Interviewer: The surface in question lies on a protein tyrosine phosphatase, where two helices and their adjoining loops display a mix of hydrophobic, polar and charged side chains. The binder is a nanobody, numbered sequentially along its chain.

The target is: MPPIRVLFVCAKNQWRSPTAAAIYQNDARLTVRSAGLSPQSRCVVSAKLLAWADLVMVMENRHAARLRERFRAEMELPEIVSLDIPDDFPFMDATLIDLLRSAVEIQLDDWLAS

The starting binder is: QVQLVESGGGLVQAGGSLRLSCAASGYTFSIFFMGWYRQAPGKERELVAGIFIDDGTPYYADSVKGRFTISRDNAKNTVYLQMNSLKPEDTAVYYCAAFSYLLSLVIYWGQGTQVTVSS

Co-folded model of the target and the binder:
């Protein structure tokens, strides 16, 4: 089975989504990328990135709403789920890693079960 | 198993420099990221600098950019943190961490080395 293409999205692509991508980069189940909604992001979310993704994992529900608002008229969106990770943590914070592992594994179990 | 040994901490005056080293031994094949975390009293442990093993890409926390440099010696499985222009706010215990992925993600921690910057 080919790896699931997962795009992690947060506001600025600075802490939460790059941490998720880093900790899953060697997981054989996934091919991962990260992006941000802000134009100041290192990698800004685009229609091309969304078209690449099988599954989008956003950090907060408002990020999902923002993605749908910006892109739904332009393209058919991939499945978008929220991990519900607050913006309280710097890059590779140990607590953030624990939260991300728990939330991401739930979403992967749901994906693989469908 | 991976063992990490830190060295190079100590007491230094503000504006001074220190060089930390972290040597990894044991089963190091699956390490993909090594870095330095620090913890000051009453604060959470935070990543200061790290380096991805496959391409050497470094990361720095904003508070240390331009002052600290991370580097590695792959032949020795050792990473170094050159800390210049030290400030009292840099005072903390510095921990080396190695991120390993074999069957799952495992994070190995060193025992820590104290860095104290006097004003």
């Amino acid at each position: 089975m080919p790896p699931i293409r997962v795009l992690f999205v947060c506001a600025k692509n600075q802490w939460r989504s790059p941490t998720a991508a880093a900790i899953y980069q060697n997981d054989a189940r996934l091919t991962v990328r990260s992006a941000g909604l802000s134009p100041q992001s290192r990698c800004v979310v685009s229609a091309k990135l969304l078209a690449w993704a099988d599954l989008v994992m956003v950090m907060e529900n408002r990020h999902a709403a923002r993605l749908r608002e910006r892109f739904r008229a332009e393209m058919e969106l991939p499945e978008i789920v929220s991990l519900d990770i607050p913006d309280d943590f710097p890059f590779m914070d140990a607590t953030l890693i624990d939260l991300l592992r728990s939330a991401v594994e739930i979403q992967l179990d749901d994906w693989l079960a469908s | 198993q991976v063992q990490l040994v830190e060295s190079g901490g100590g007491l230094v005056q503000a504006g001074g420099s220190l060089r930390l080293s972290c040597a990894a031994s044991g089963y190091t094949f699956s390490i993909f990221f090594m870095g330095w975390y620090r913890q000051a009293p009453g604060k959470e442990r935070e990543l200061v600098a790290g380096i991805f093993i496959d391409d050497g890409t470094p990361y720095y926390a904003d508070s240390v950019k331009g002052r600290f440099t991370i580097s590695r010696d792959n032949a020795k499985n050792t990473v170094y943190l050159q800390m210049n222009s030290l400030k009292p706010e840099d005072t903390a215990v510095y921990y080396c961490a190695a991120f390993s992925y074999l069957l799952s993600l495992v994070i190995y921690w060193g025992q820590g080395t104290q860095v104290t910057v006097s004003s």

What kind of evidence do we have?

Designer: Every structure and binding outcome here is computed by a model, not measured. Each trial makes substitutions in the parent sequence, meaning the best binder so far.

Interviewer: The first trial is S104G+L105F, in CDR3. The starting binder has no reliable placement, so neither old residue has known contacts. Does it bind better with these?

Designer: No, it is predicted to bind worse. The variant cannot be placed reliably either, so no contacts explain the loss.

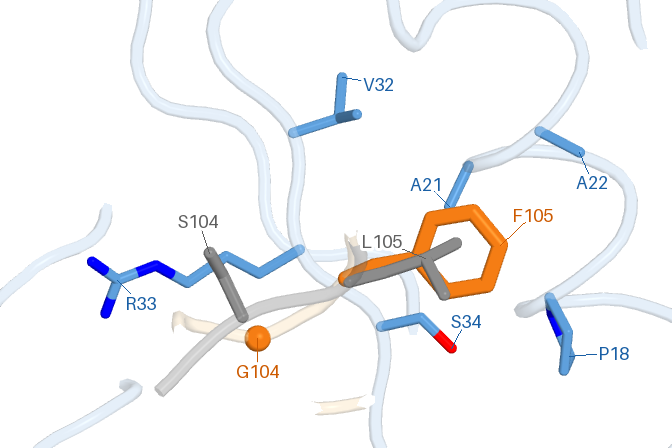
S104G+L105F near target Pro18, Ala21 and Ala22, with the old binder laid onto the new pose, old side chains gray, new ones orange and target residues blue. The close-ups each come from a single predicted structure, whose polar contacts are dashed; some don't hold up in repeat predictions, and the text doesn't count them.

Interviewer: Is Y101G+S104G, again at CDR3 positions without known contacts, likely to hurt the interaction?

Designer: No, it should help greatly. A defined pose appears, with the backbones of binder Gly101 and Gly104 both hydrogen bonding to target Asp27. Glycine is small and flexible, which probably lets the loop approach closely, though neither substitution can take sole credit. This becomes the parent sequence.

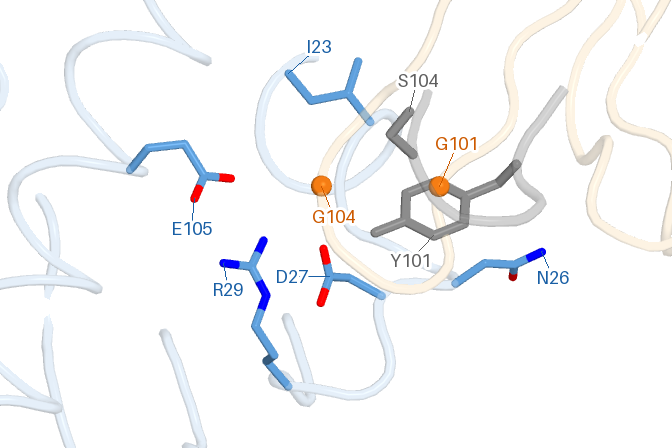
Y101G+S104G with target Ile23, Asn26, Asp27 and Arg29.

Interviewer: Binder Val106 has no steady contact with the target. Does V106T leave the target more firmly bound?

Designer: No, about as firmly, by the prediction. Threonine makes no lasting contact either, which probably explains why the added hydroxyl matters little. The parent sequence stays.

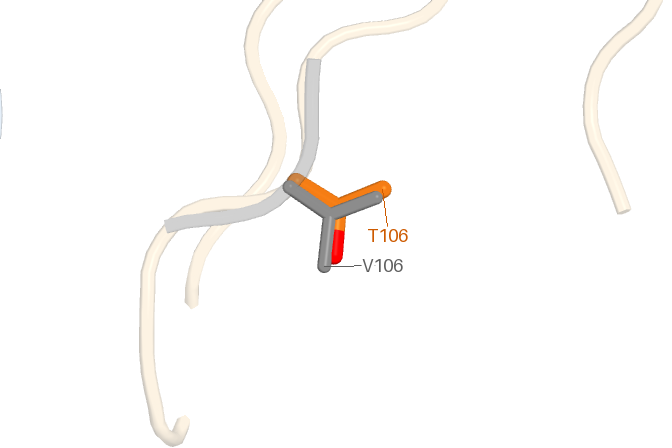
V106T, with no target residue close enough to draw.

Interviewer: Binder Leu103 rests against target Arg29. Is binding better with L103R?

Designer: No, it is predicted to be about the same. The new arginine still lies against Arg29, and binder Leu105 gains contact with target Arg101. Repulsion between the neighboring positive charges may offset any gain. The substitution is not kept.

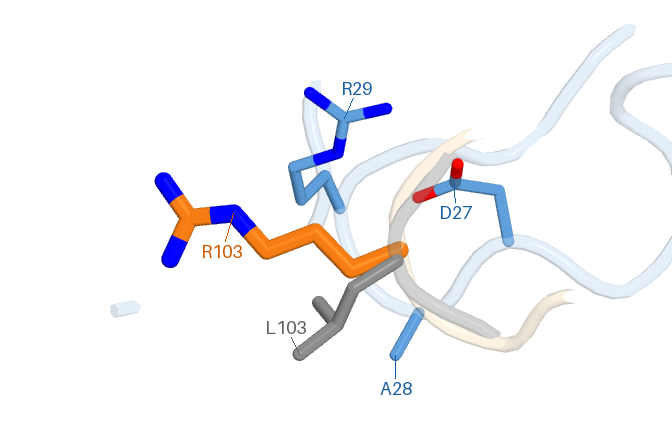
L103R with target Asp27, Ala28 and Arg29.

Interviewer: Next is L103R+L105F+V106T. Binder Leu103 touches target Arg29, Leu105 touches target Ile23, and Val106 has no steady partner. Is this likely to hurt?

Designer: No, it should help, and all three carry forward. Binder Phe105 spans target Ile23, Ile97 and Arg101, while Arg103 stays against target Arg29 and Thr106 remains free. Binder Gly101 switches its hydrogen bond from target Asp27 to Asn26, which binder Ser30 also bonds to. The larger ring plausibly covers the hydrophobic patch better. Since the other two substitutions are each neutral alone, L105F is the likeliest contributor, but it is not isolated.

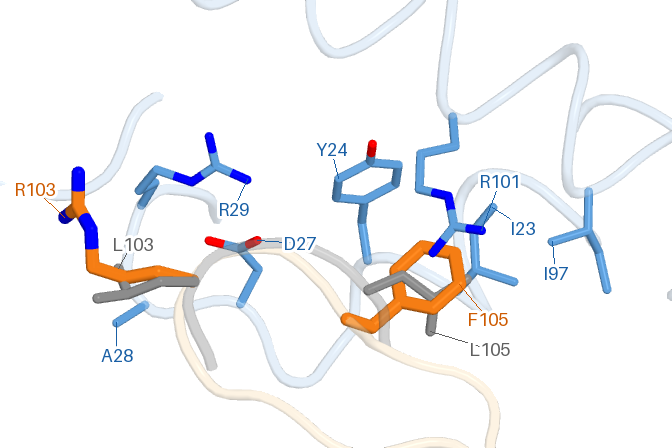
L103R and L105F with target Ile23, Arg29, Ile97 and Arg101.

Interviewer: In CDR1, binder Phe32 lies against target Ile23, Gln25 and Asn26. Does F32L hold the target more firmly?

Designer: No, far less firmly in the model, which can no longer place the binder reliably. Leucine is hydrophobic too, so the ring's size and flat face probably matter.

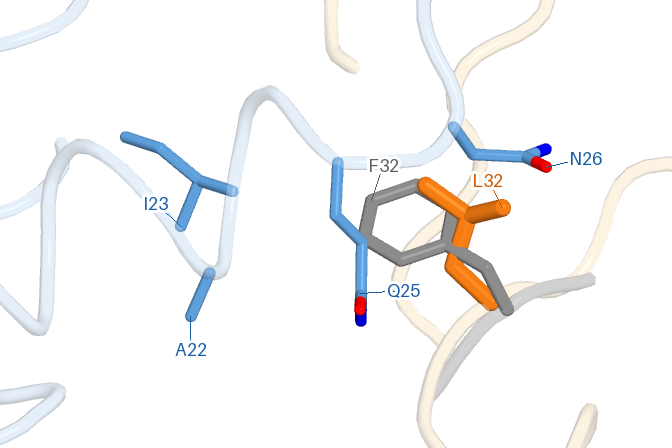
F32L laid onto the earlier pose, with target Ile23, Gln25 and Asn26.

Interviewer: Binder Arg103 touches target Arg29, and Phe105 covers target Ile23, Ile97 and Arg101. Does R103G+F105L improve binding?

Designer: No, predicted binding is far worse, with no dependable pose. Shrinking both side chains probably removes too much contact, even though it relieves the charge repulsion.

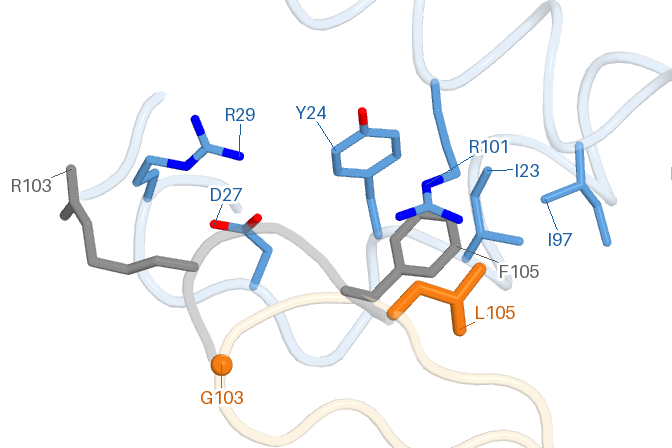
R103G+F105L with target Ile23, Arg29, Ile97 and Arg101.

Interviewer: Is F33L+L102V+T106P likely to hurt? Binder Phe33 touches target Met92, Leu102 shares a backbone hydrogen bond with target Ala28, and Thr106 has no steady contact.

Designer: Yes, it likely hurts badly, and the pose becomes uncertain. Losing the ring beside Met92 could be responsible, as could the backbone restrictions that valine and proline impose on CDR3.

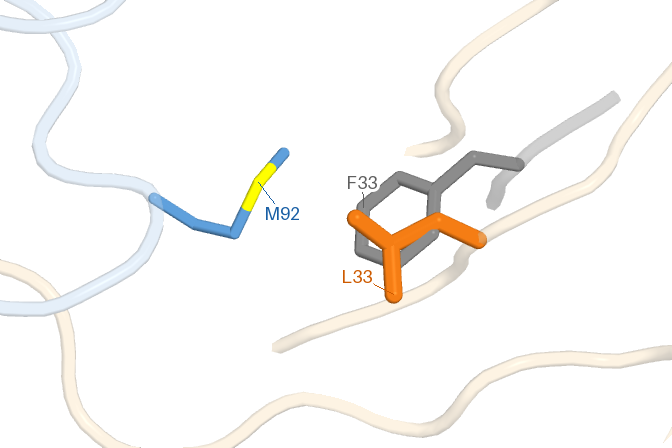
F33L with target Met92.

Interviewer: The backbones of binder Gly101 and Leu102 bond to target Asn26 and Ala28, respectively. Does G101Y+L102N give a firmer hold?

Designer: No, a much weaker one is predicted. Tyr101 leans on target Asn26 and Asp27, while Asn102 has no steady contact. Both backbone bonds vanish, as does binder Phe32's contact with target Ile23. The added bulk may keep the loop from lying close, though the asparagine could also contribute.

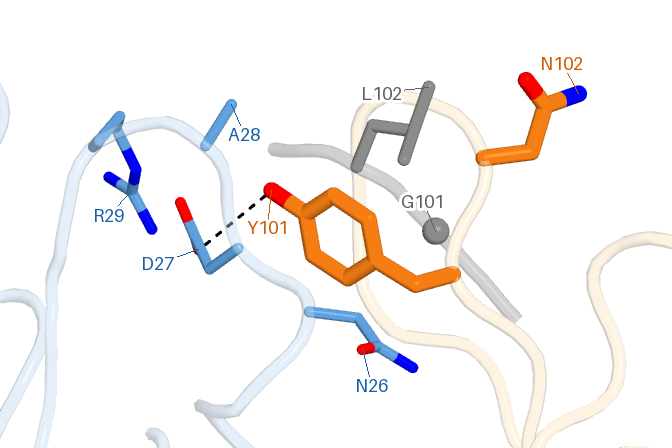
G101Y+L102N with target Asn26, Asp27, Ala28 and Arg29.

Interviewer: What about F33P alone, replacing the binder ring that touches target Met92? Is binding better?

Designer: No, far worse in the prediction, and the binder has no trustworthy placement. Proline removes an aromatic partner well suited to methionine and may also distort CDR1.

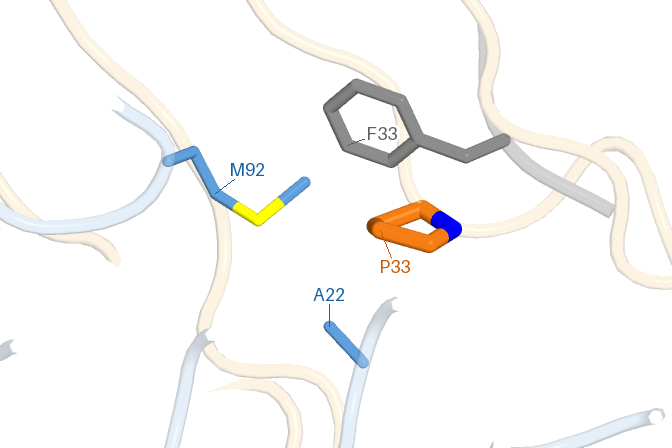
F33P with target Ala22 and Met92.

Interviewer: Would G101Y+F105L hurt? Binder Gly101 bonds to target Asn26, and Phe105 meets target Ile23, Ile97 and Arg101.

Designer: Yes, it likely hurts a great deal. The pose shifts, with Tyr101 touching target Asn26 and bonding to the backbone of target Ala22. Leu105 misses target Ile97, and binder Phe32 loses target Ile23 and Gln25. New contacts elsewhere, including one with target Trp15, apparently fail to compensate.

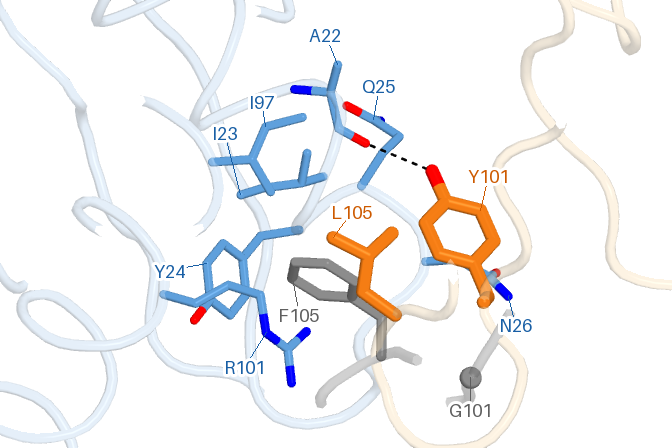
G101Y+F105L with target Ala22, Ile23, Asn26, Ile97 and Arg101.

Interviewer: Binder Ser30 bonds to target Asn26, Phe33 touches target Met92, and Tyr59 in CDR2 touches target Phe91. Is the hold firmer with S30D+F33Y+Y59M?

Designer: No, the modelled hold is far weaker. Tyr33 keeps target Met92, and Met59 reaches both Phe91 and Met92. However, Asp30 has no steady contact, and binder Gly101 also loses its bond to target Asn26. Those losses may contribute, but the three effects cannot be separated.

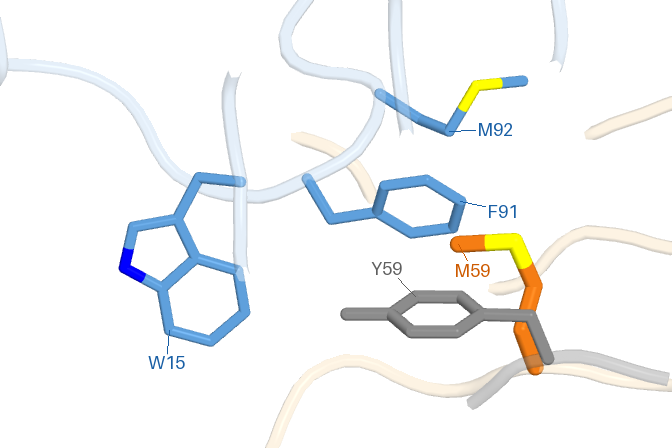
Y59M with target Trp15, Phe91 and Met92.

Interviewer: Does F33G+G101R+R103K bind better? Those binder positions currently meet target Met92, Asn26 and Arg29, respectively.

Designer: No, it is predicted to be far worse, with no settled pose. Lysine preserves the charge at 103, so I suspect the missing ring at 33 or the added bulk at 101.

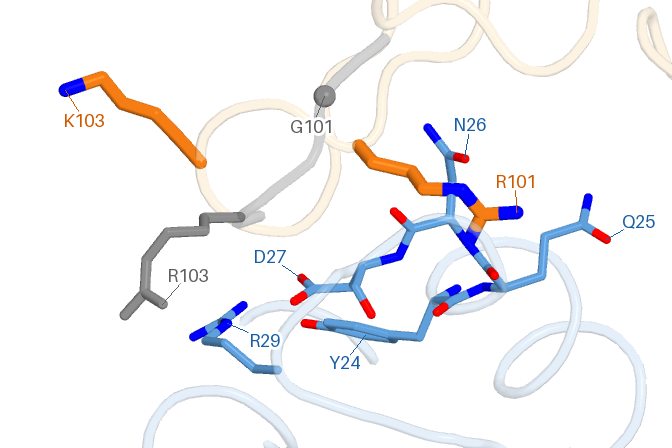
G101R and R103K laid onto the earlier pose, with target Asn26, Asp27 and Arg29.

Interviewer: Binder Phe52 in CDR2 touches target Ala22 and Gln25, while Phe99 in CDR3 touches target Ile23, Met92 and Ile97. Is F52S+F99Y likely to hurt?

Designer: Yes, severely, according to the model, which loses confidence in the pose. Serine gives up a broad contact surface, and tyrosine may push a hydroxyl into hydrophobic surroundings. Either could be to blame.

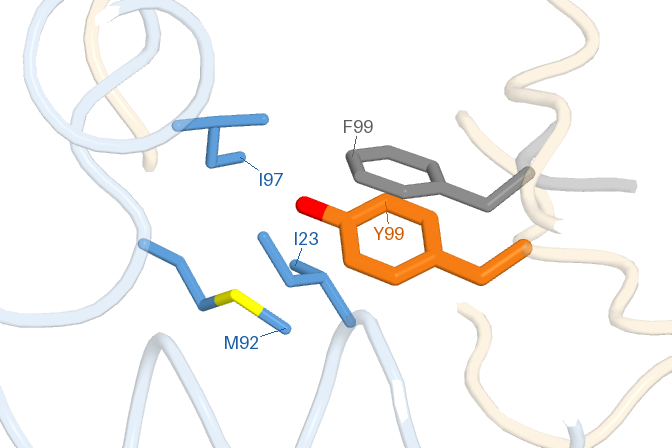
F99Y with target Ile23, Met92 and Ile97.

Interviewer: Does F32A, at the binder position facing target Ile23, Gln25 and Asn26, bind more firmly?

Designer: No, far less firmly in the prediction, again without a reliable placement. Alanine and leucine both fall short here as single substitutions, which suggests the ring is an anchor.

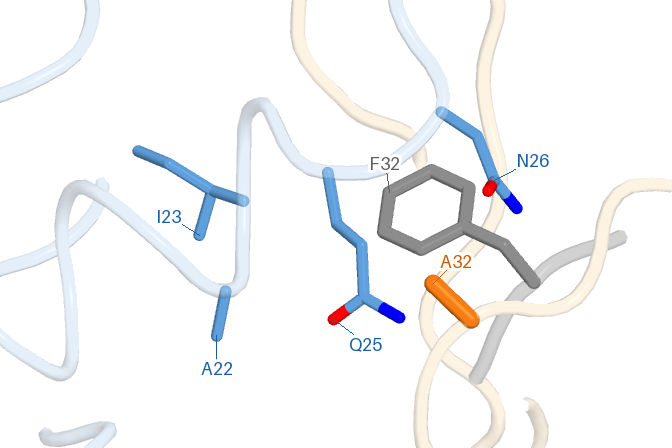
F32A with target Ala22, Ile23, Gln25 and Asn26.

Interviewer: Binder Phe29 has no steady contact, Phe99 meets target Ile23, Met92 and Ile97, and Phe105 meets target Ile23, Ile97 and Arg101. Is binding better with F29S+F99L+F105L?

Designer: No, it is predicted to be worse. Ser29 stays free, and Leu99 only grazes its three neighbors. Leu105 keeps target Ile23 and Arg101, adding a backbone bond to the latter, but loses Ile97. Binder Tyr37 and Trp109 gain target Ala94. Thinner coverage of the hydrophobic patch may be the cost, or Phe29 may support CDR1 from within.

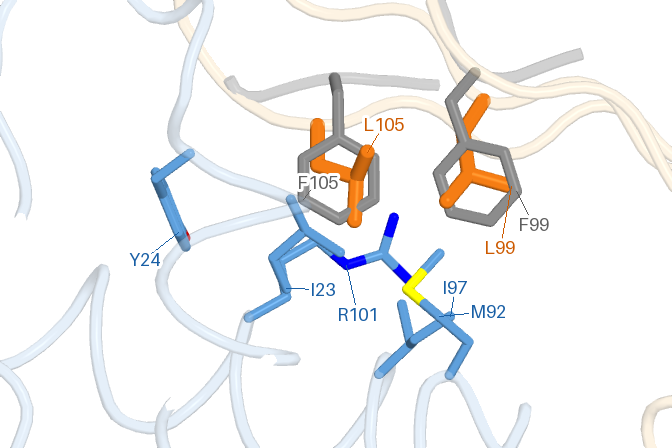
F99L+F105L with target Ile23, Met92, Ile97 and Arg101.

Interviewer: Is F99L alone, at the binder position touching target Ile23, Met92 and Ile97, likely to hurt?

Designer: No, it should help, and it is kept. Leu99 merely brushes those residues, but binder Tyr37 gains target Ala94, Phe52 gains target Met92, and Ile107 gains target Ile97. A few contacts go, including binder Ser30's bond to target Asn26. The smaller side chain probably lets its neighbors settle closer. This also implicates F29S, F105L or both in the previous loss.

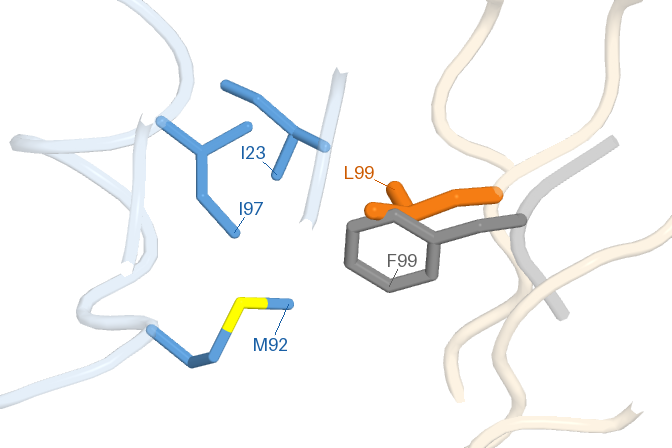
F99L with target Ile23, Met92 and Ile97.

Interviewer: Which design is best overall?

Designer: That last one, carrying F99L+Y101G+L103R+S104G+L105F+V106T. It has a confidently modelled interface and is predicted to bind far better than the start.

Its sequence is: QVQLVESGGGLVQAGGSLRLSCAASGYTFSIFFMGWYRQAPGKERELVAGIFIDDGTPYYADSVKGRFTISRDNAKNTVYLQMNSLKPEDTAVYYCAALSGLRGFTIYWGQGTQVTVSS

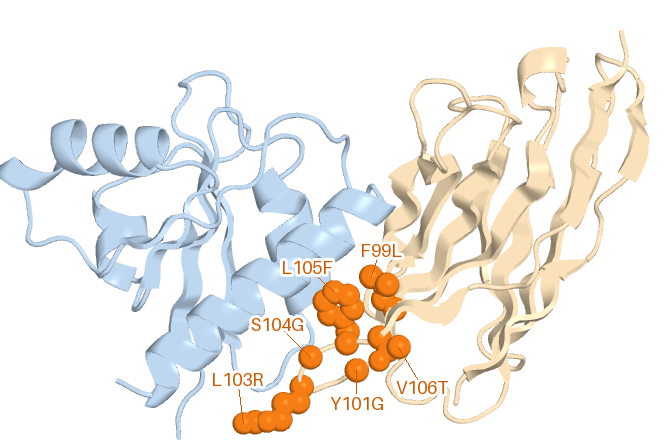
The final complex, with the target pale blue, the binder pale orange and side chains that differ from the start as orange spheres.

Interviewer: What does this target want from a binder?

Designer: The predictions favor hydrophobic, largely aromatic coverage. Binder Phe32 sits against target Ile23 and Asn26, and Phe105 against target Ile23, Tyr24, Ile97 and Arg101, helped by binder Ile107. Binder Phe33, Phe52 and Tyr59 together cover target Phe91 and Met92. In the framework, Tyr37 and Trp109 meet target Ala94, and Tyr37 also bonds to the backbone of target Met92. At binder position 99, leucine is favored over phenylalanine.

Along the target's loop, they favor a close backbone approach, with glycines at binder positions 101 and 104, Gly104 bonding to target Asp27, and Leu102 bonding to target Ala28. Binder position 103 accepts leucine or arginine, and 106 accepts valine or threonine. The predictions argue against shrinking Phe32 or putting proline at 33 and, on evidence from combined substitutions only, against bulk at 101 or losing the rings at 52 and 105.